Q: The target is the Clp protease adapter ClpS from Moraxellaceae: MTNTKMHFLPTFKILPMLPCCHLDNDNEQDTDLLLAPELKTEEPQYFAVVLYNDDYTPMGFVVEVLMDCFQMPMVKALEVMLAVHREGRGVAGVYSRDIAETKSWAVNTAARKAGYPLLALVEPC

The starting nanobody is: QVQLQESGGGLVQPGGSLRLSCAASGSLSSFHLMGWYRQPPGKQREWVATIMEGNFIFYADSVKGRFAISRDNAKNTVYLQMNDLKPEDTAVYYCNAATEDGESWGQGTQVTVSS

How does it sit?

A: The structures are computed, so every effect on binding is a prediction, not a measurement. Numbering is sequential along each chain, and residues are the binder's unless marked as the target's. CDR2 covers a largely nonpolar patch including target M59, V63 and M74, helped by H32 of CDR1 and framework W47. CDR3 meets helical target residues L82, H85 and R86. This design is our first template, the best so far against which each step is judged.

Q: S29 has no steady contact, T50 touches target M74, and G102's backbone hydrogen-bonds to target R86. Does S29->K + T50->S + G102->Q gain or lose affinity?

A: Neither; predicted affinity is about the same, so the template stays. The binder shifts, S50 only grazes target M74, and Q102 loses the bond. New contacts from L33 and M52 to target L78 may compensate.

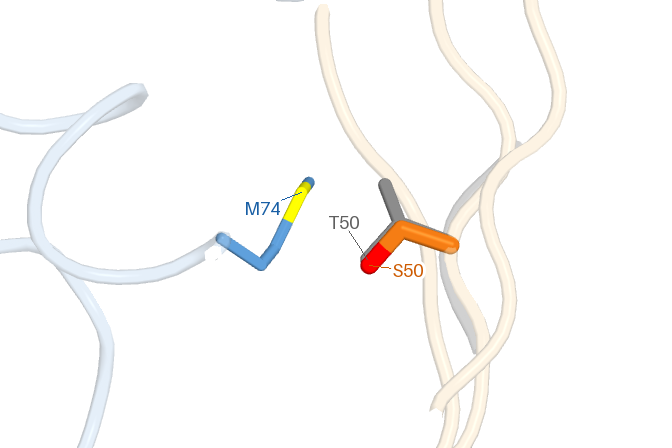
T50->S beside target M74, with the old side chain gray, the new orange and the target blue. In every panel, a dashed line is a polar contact in that particular model; the description keeps to bonds found in a majority of the models.

Q: E53 in CDR2 has no stable partner on the target. Would E53->Y be worth keeping?

A: No, predicted binding declines sharply. No reliable pose emerges, and the contacts don't explain why.

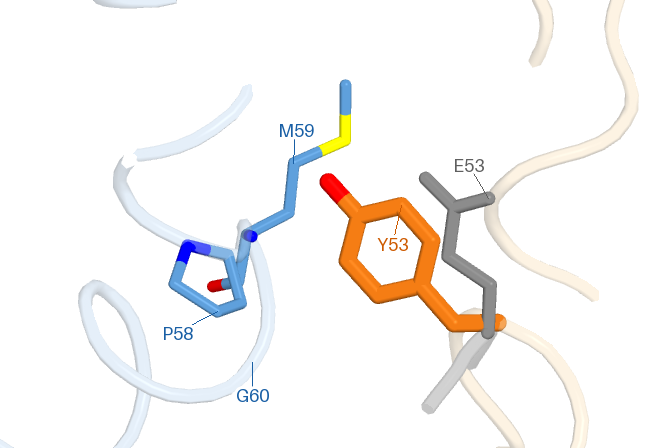
E53->Y overlaid on the template's pose near target P58, M59 and G60.

Q: E100 hydrogen-bonds to target H85. True or false: with E100->T, the binder no longer binds as well.

A: True, it is predicted to bind far less well. T100 still touches target H85 without that bond, and in a shifted pose its backbone replaces T99's in bonding to target R86. Glutamate's reach and charge probably suit this basic patch better.

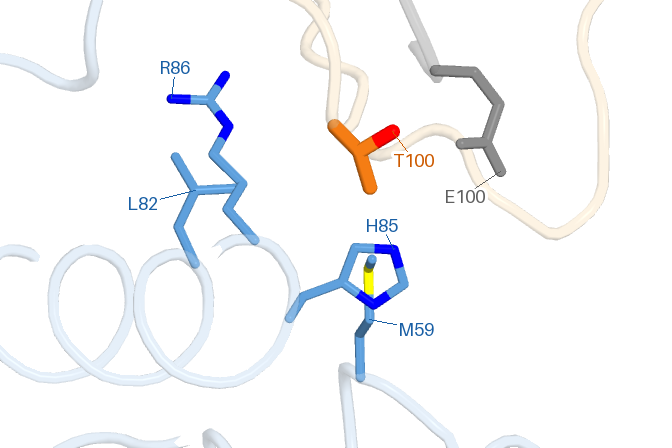
E100->T near target H85 and R86.

Q: F56 lies against target P58, G60, F61 and E64, I57 has no steady contact, and A98 touches target L82. If I introduce F56->Y + I57->L + A98->E, does binding go down?

A: No, predicted binding goes up, and this becomes the template. Y56 keeps the same neighbors, L57 stays uninvolved, and E98 adds a salt bridge to target R86. That charge pairing is a plausible cause, though no edit is isolated.

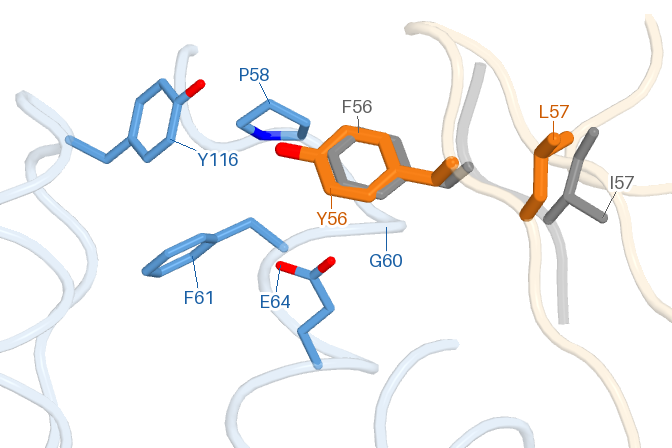
F56->Y + I57->L with target P58, G60, F61 and E64.

Q: F58 in CDR2 spans target G60, V63, E64, M67 and M74. Gain, loss or no change from F58->L?

A: A large predicted loss. L58 reaches only target V63 and M74, and T50, M52 and Y56 shed contacts as the binder moves. Leucine seems too small to fill this patch with these neighbors.

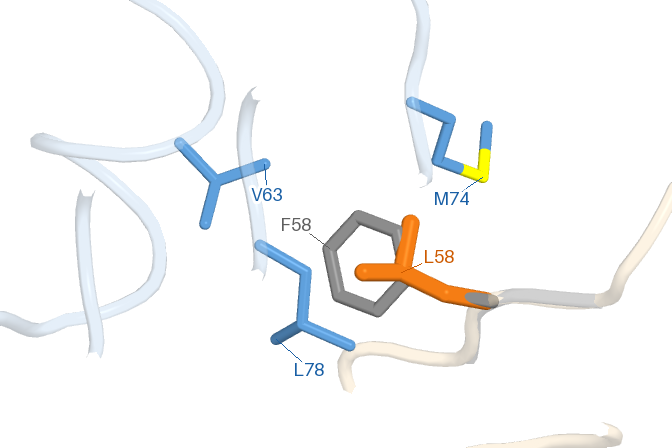
F58->L near target V63, M74 and L78.

Q: T99 bonds to target R86 through its backbone. Does T99->I gain or lose affinity?

A: It loses predicted affinity. The bond survives, but the pose shifts. The contacts give no clear reason; perhaps a larger, nonpolar side chain disturbs CDR3.

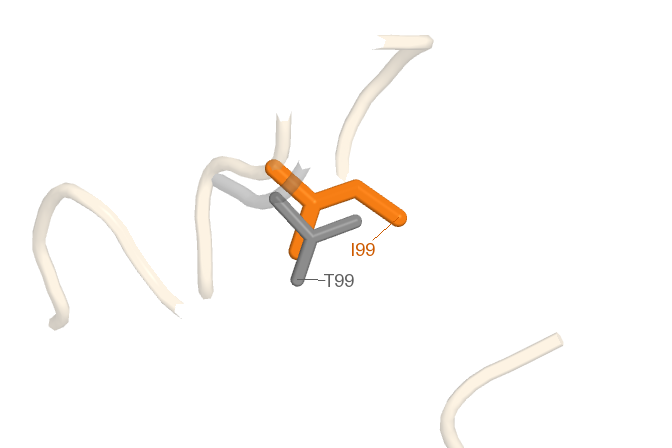
T99->I, with no target residue close enough to draw.

Q: Y56 covers target P58, G60, F61 and E64, while E100 and G102 now just brush target R86. Would Y56->R + E100->Q + G102->Q be worth adopting?

A: No, computed binding falls steeply, leaving no dependable pose. Losing a packing ring or an acid near the target's arginine could each hurt, but their effects can't be separated.

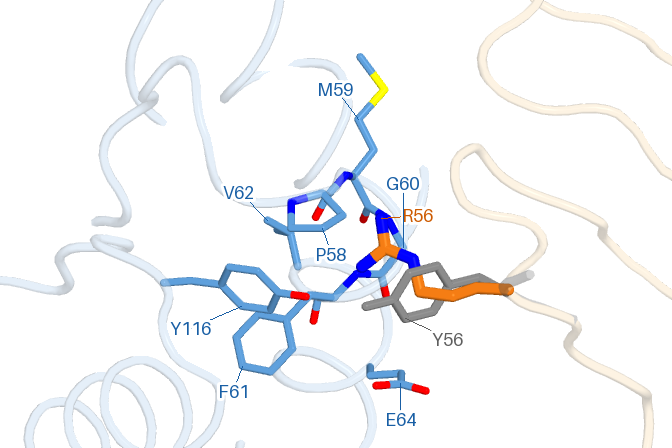
Y56->R overlaid on the template's pose near target P58, G60, F61 and E64.

Q: Take G102 alone, with its faint contact to target R86. True or false: G102->P weakens binding.

A: True, modelled binding is weaker. P102 meets target L9 in a shifted pose, while H32 leaves target H85 and T99 loses its bond to target R86. Rigid proline may bend the loop out of position.

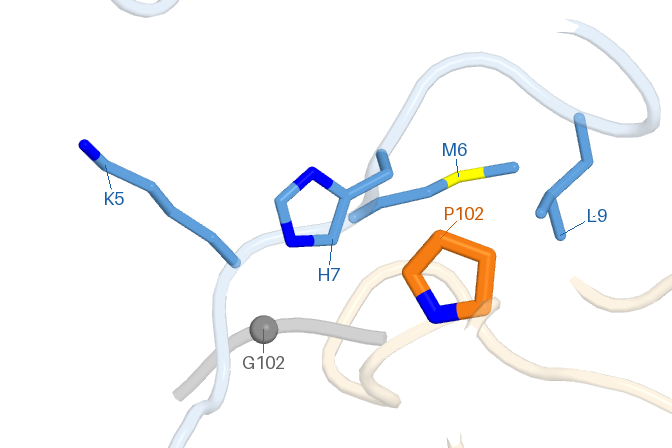
G102->P near target K5, M6, H7 and L9.

Q: H32 touches target M59 and H85, T50 meets target M74, and G102 skims target R86. If I introduce H32->P + T50->W + G102->A, does binding go down?

A: Yes, it drops heavily in the prediction, with no trustworthy pose. Proline might distort CDR1, or tryptophan might crowd the interface; neither can be singled out.

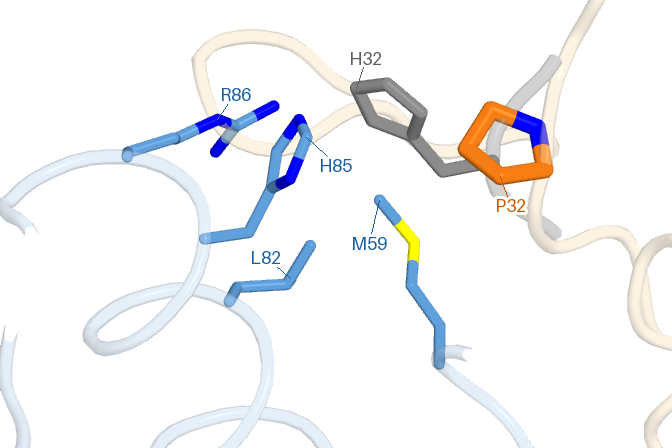
H32->P overlaid on the template's pose near target M59, L82, H85 and R86.

Q: Again H32, against target M59 and H85: gain, loss or no change from H32->L?

A: A predicted gain, and the edit joins the template. L32 keeps both partners, and E100 regains its packing against target H85. Nonpolar leucine probably suits the target's methionine better than histidine does.

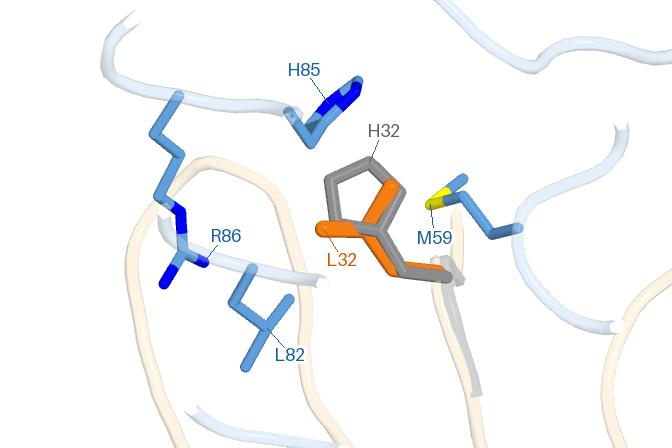
H32->L beside target M59, L82, H85 and R86.

Q: With L32 now resting on target M59 and H85, does L32->T gain or lose affinity?

A: It is expected to lose affinity. The binder shifts, T32 retains only target M59, and E100 also lets go of target H85. Threonine is likely too short and polar to span the gap.

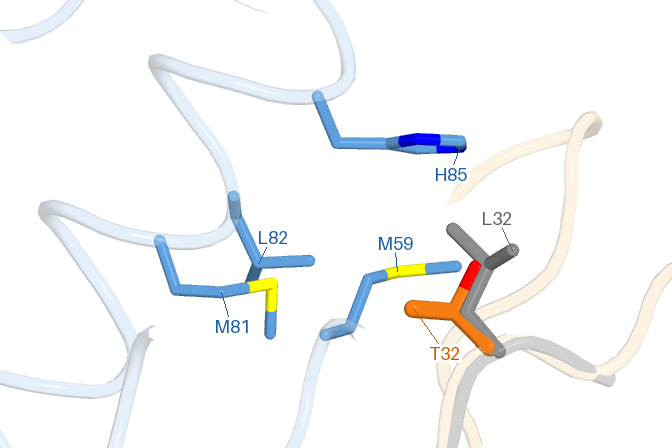
L32->T near target M59, M81, L82 and H85.

Q: Back to T99 and its backbone bond to target R86. Would T99->S be worth keeping?

A: Not especially; predicted binding barely changes, so T99 stays. Serine makes the same bond. Given the isoleucine result, a small polar side chain seems to fit here.

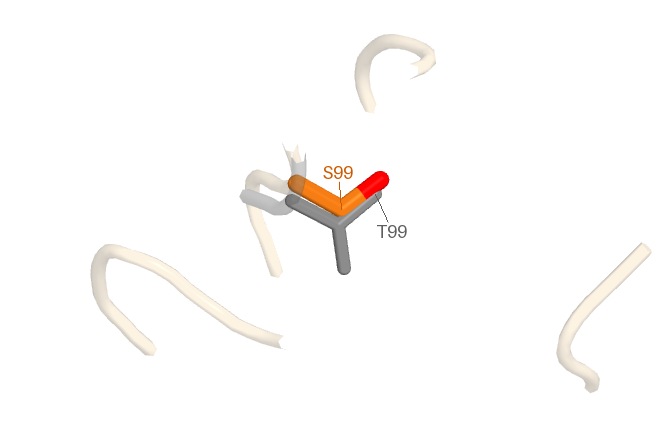
T99->S, with no target residue near enough to show.

Q: L33 grazes target L78 and M81, F58 covers the patch around target V63, and E100 bonds to target H85. True or false: L33->I + F58->I + E100->M binds less well than the template.

A: True, and by a wide predicted margin, with no convincing pose. Removing the ring and the acid may both contribute, echoing the single edits at 58 and 100.

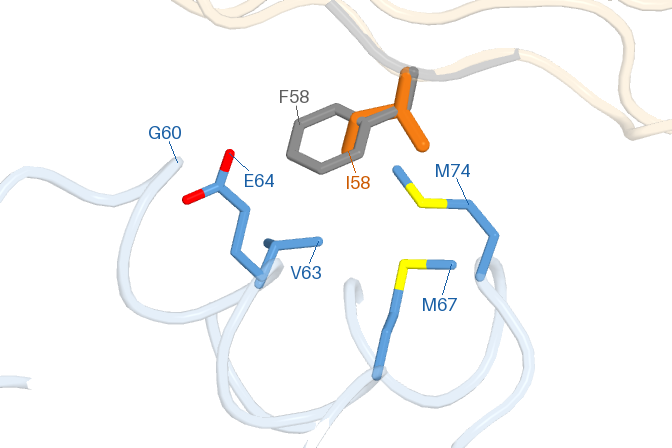
F58->I overlaid on the template's pose near target V63, E64, M67 and M74.

Q: L33 and F58 sit as before, and M52 touches target M59, G60 and V63. If I introduce L33->F + M52->F + F58->L, does binding go down?

A: No, computed binding goes up, making this the template. In a shifted pose, F33 presses against target L78, M81 and L82, F52 adds target L78, and L58 holds target V63, E64 and M74. W47 picks up target M67, and Y56 hydrogen-bonds to target E64. F58->L hurt alone in an earlier template, so the new rings probably compensate for the smaller side chain or reposition it.

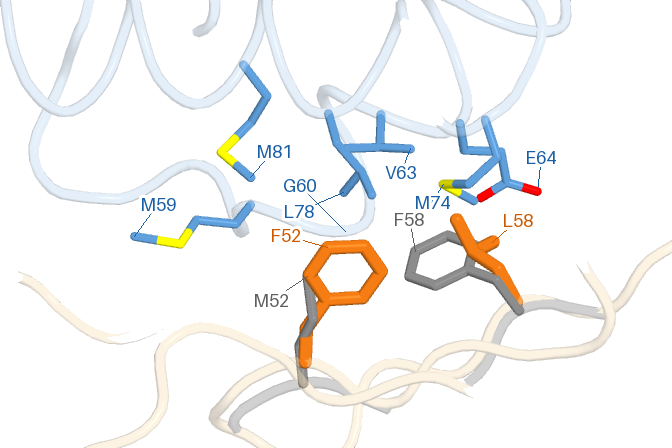
F58->L + M52->F among target M59, V63, E64, M74 and L78.

Q: F52 contacts target M59, G60, V63 and L78, Y56 bonds to target E64, and E100 engages target H85 and R86. Gain, loss or no change from F52->L + Y56->W + E100->L?

A: A predicted loss. W56 keeps tyrosine's contacts, but L52 gives up target V63 and L78, and L100 hardly reaches target R86. The lost packing and polar bonds are the likelier causes.

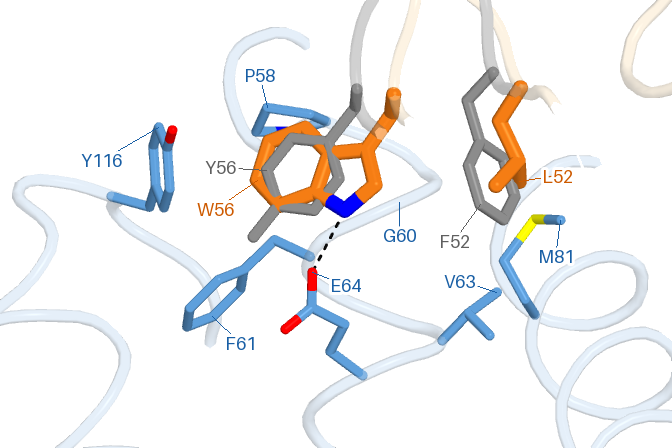
Y56->W + F52->L near target P58, F61, V63 and E64.

Q: S104 in CDR3 makes no lasting contact. Does S104->G gain or lose affinity?

A: Neither; modelled affinity is essentially conserved, and the template stays. Glycine makes no steady contact either, which probably explains it.

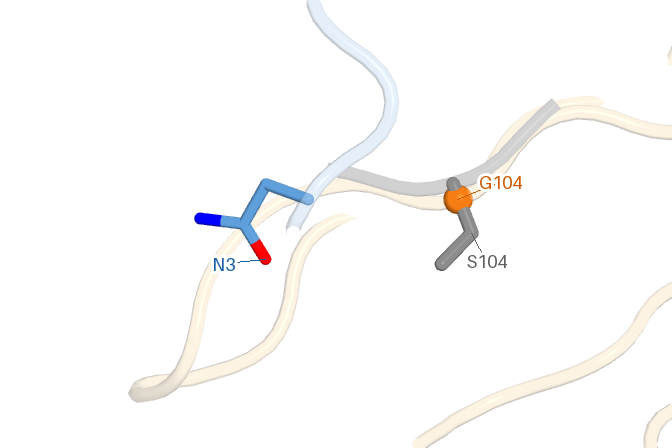
S104->G near target N3.

Q: Which design is best overall?

A: The one carrying H32->L + L33->F + M52->F + F56->Y + I57->L + F58->L + A98->E. It has a confidently modelled interface and is predicted to bind far better than the start: QVQLQESGGGLVQPGGSLRLSCAASGSLSSFLFMGWYRQPPGKQREWVATIFEGNYLLYADSVKGRFAISRDNAKNTVYLQMNDLKPEDTAVYYCNAETEDGESWGQGTQVTVSS

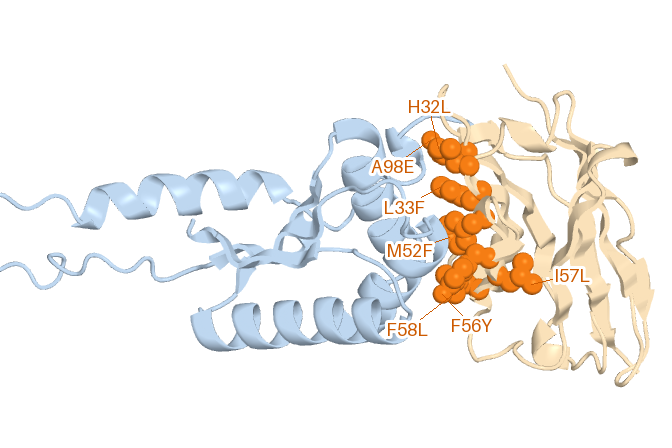
The final complex, with the target pale blue, the binder pale orange and the changed side chains as orange spheres.

Q: What does this target want from a binder?

A: The predictions favor a nonpolar face with an acidic edge. The face has leucine at 32 against target M59, phenylalanines at 33 and 52 around target L78, and an aromatic ring at 56 over target P58, G60 and F61, supported by W47. Leucine at 58 is favored only alongside those phenylalanines. At the edge, glutamates at 98 and 100 engage target R86 and H85, with a small polar residue at 99 bonding through its backbone. Among the gains, only H32->L is isolated.

The predictions disfavor removing the acid at 100, shrinking 58 alone, threonine at 32, tyrosine at 53, isoleucine at 99 and proline at 102.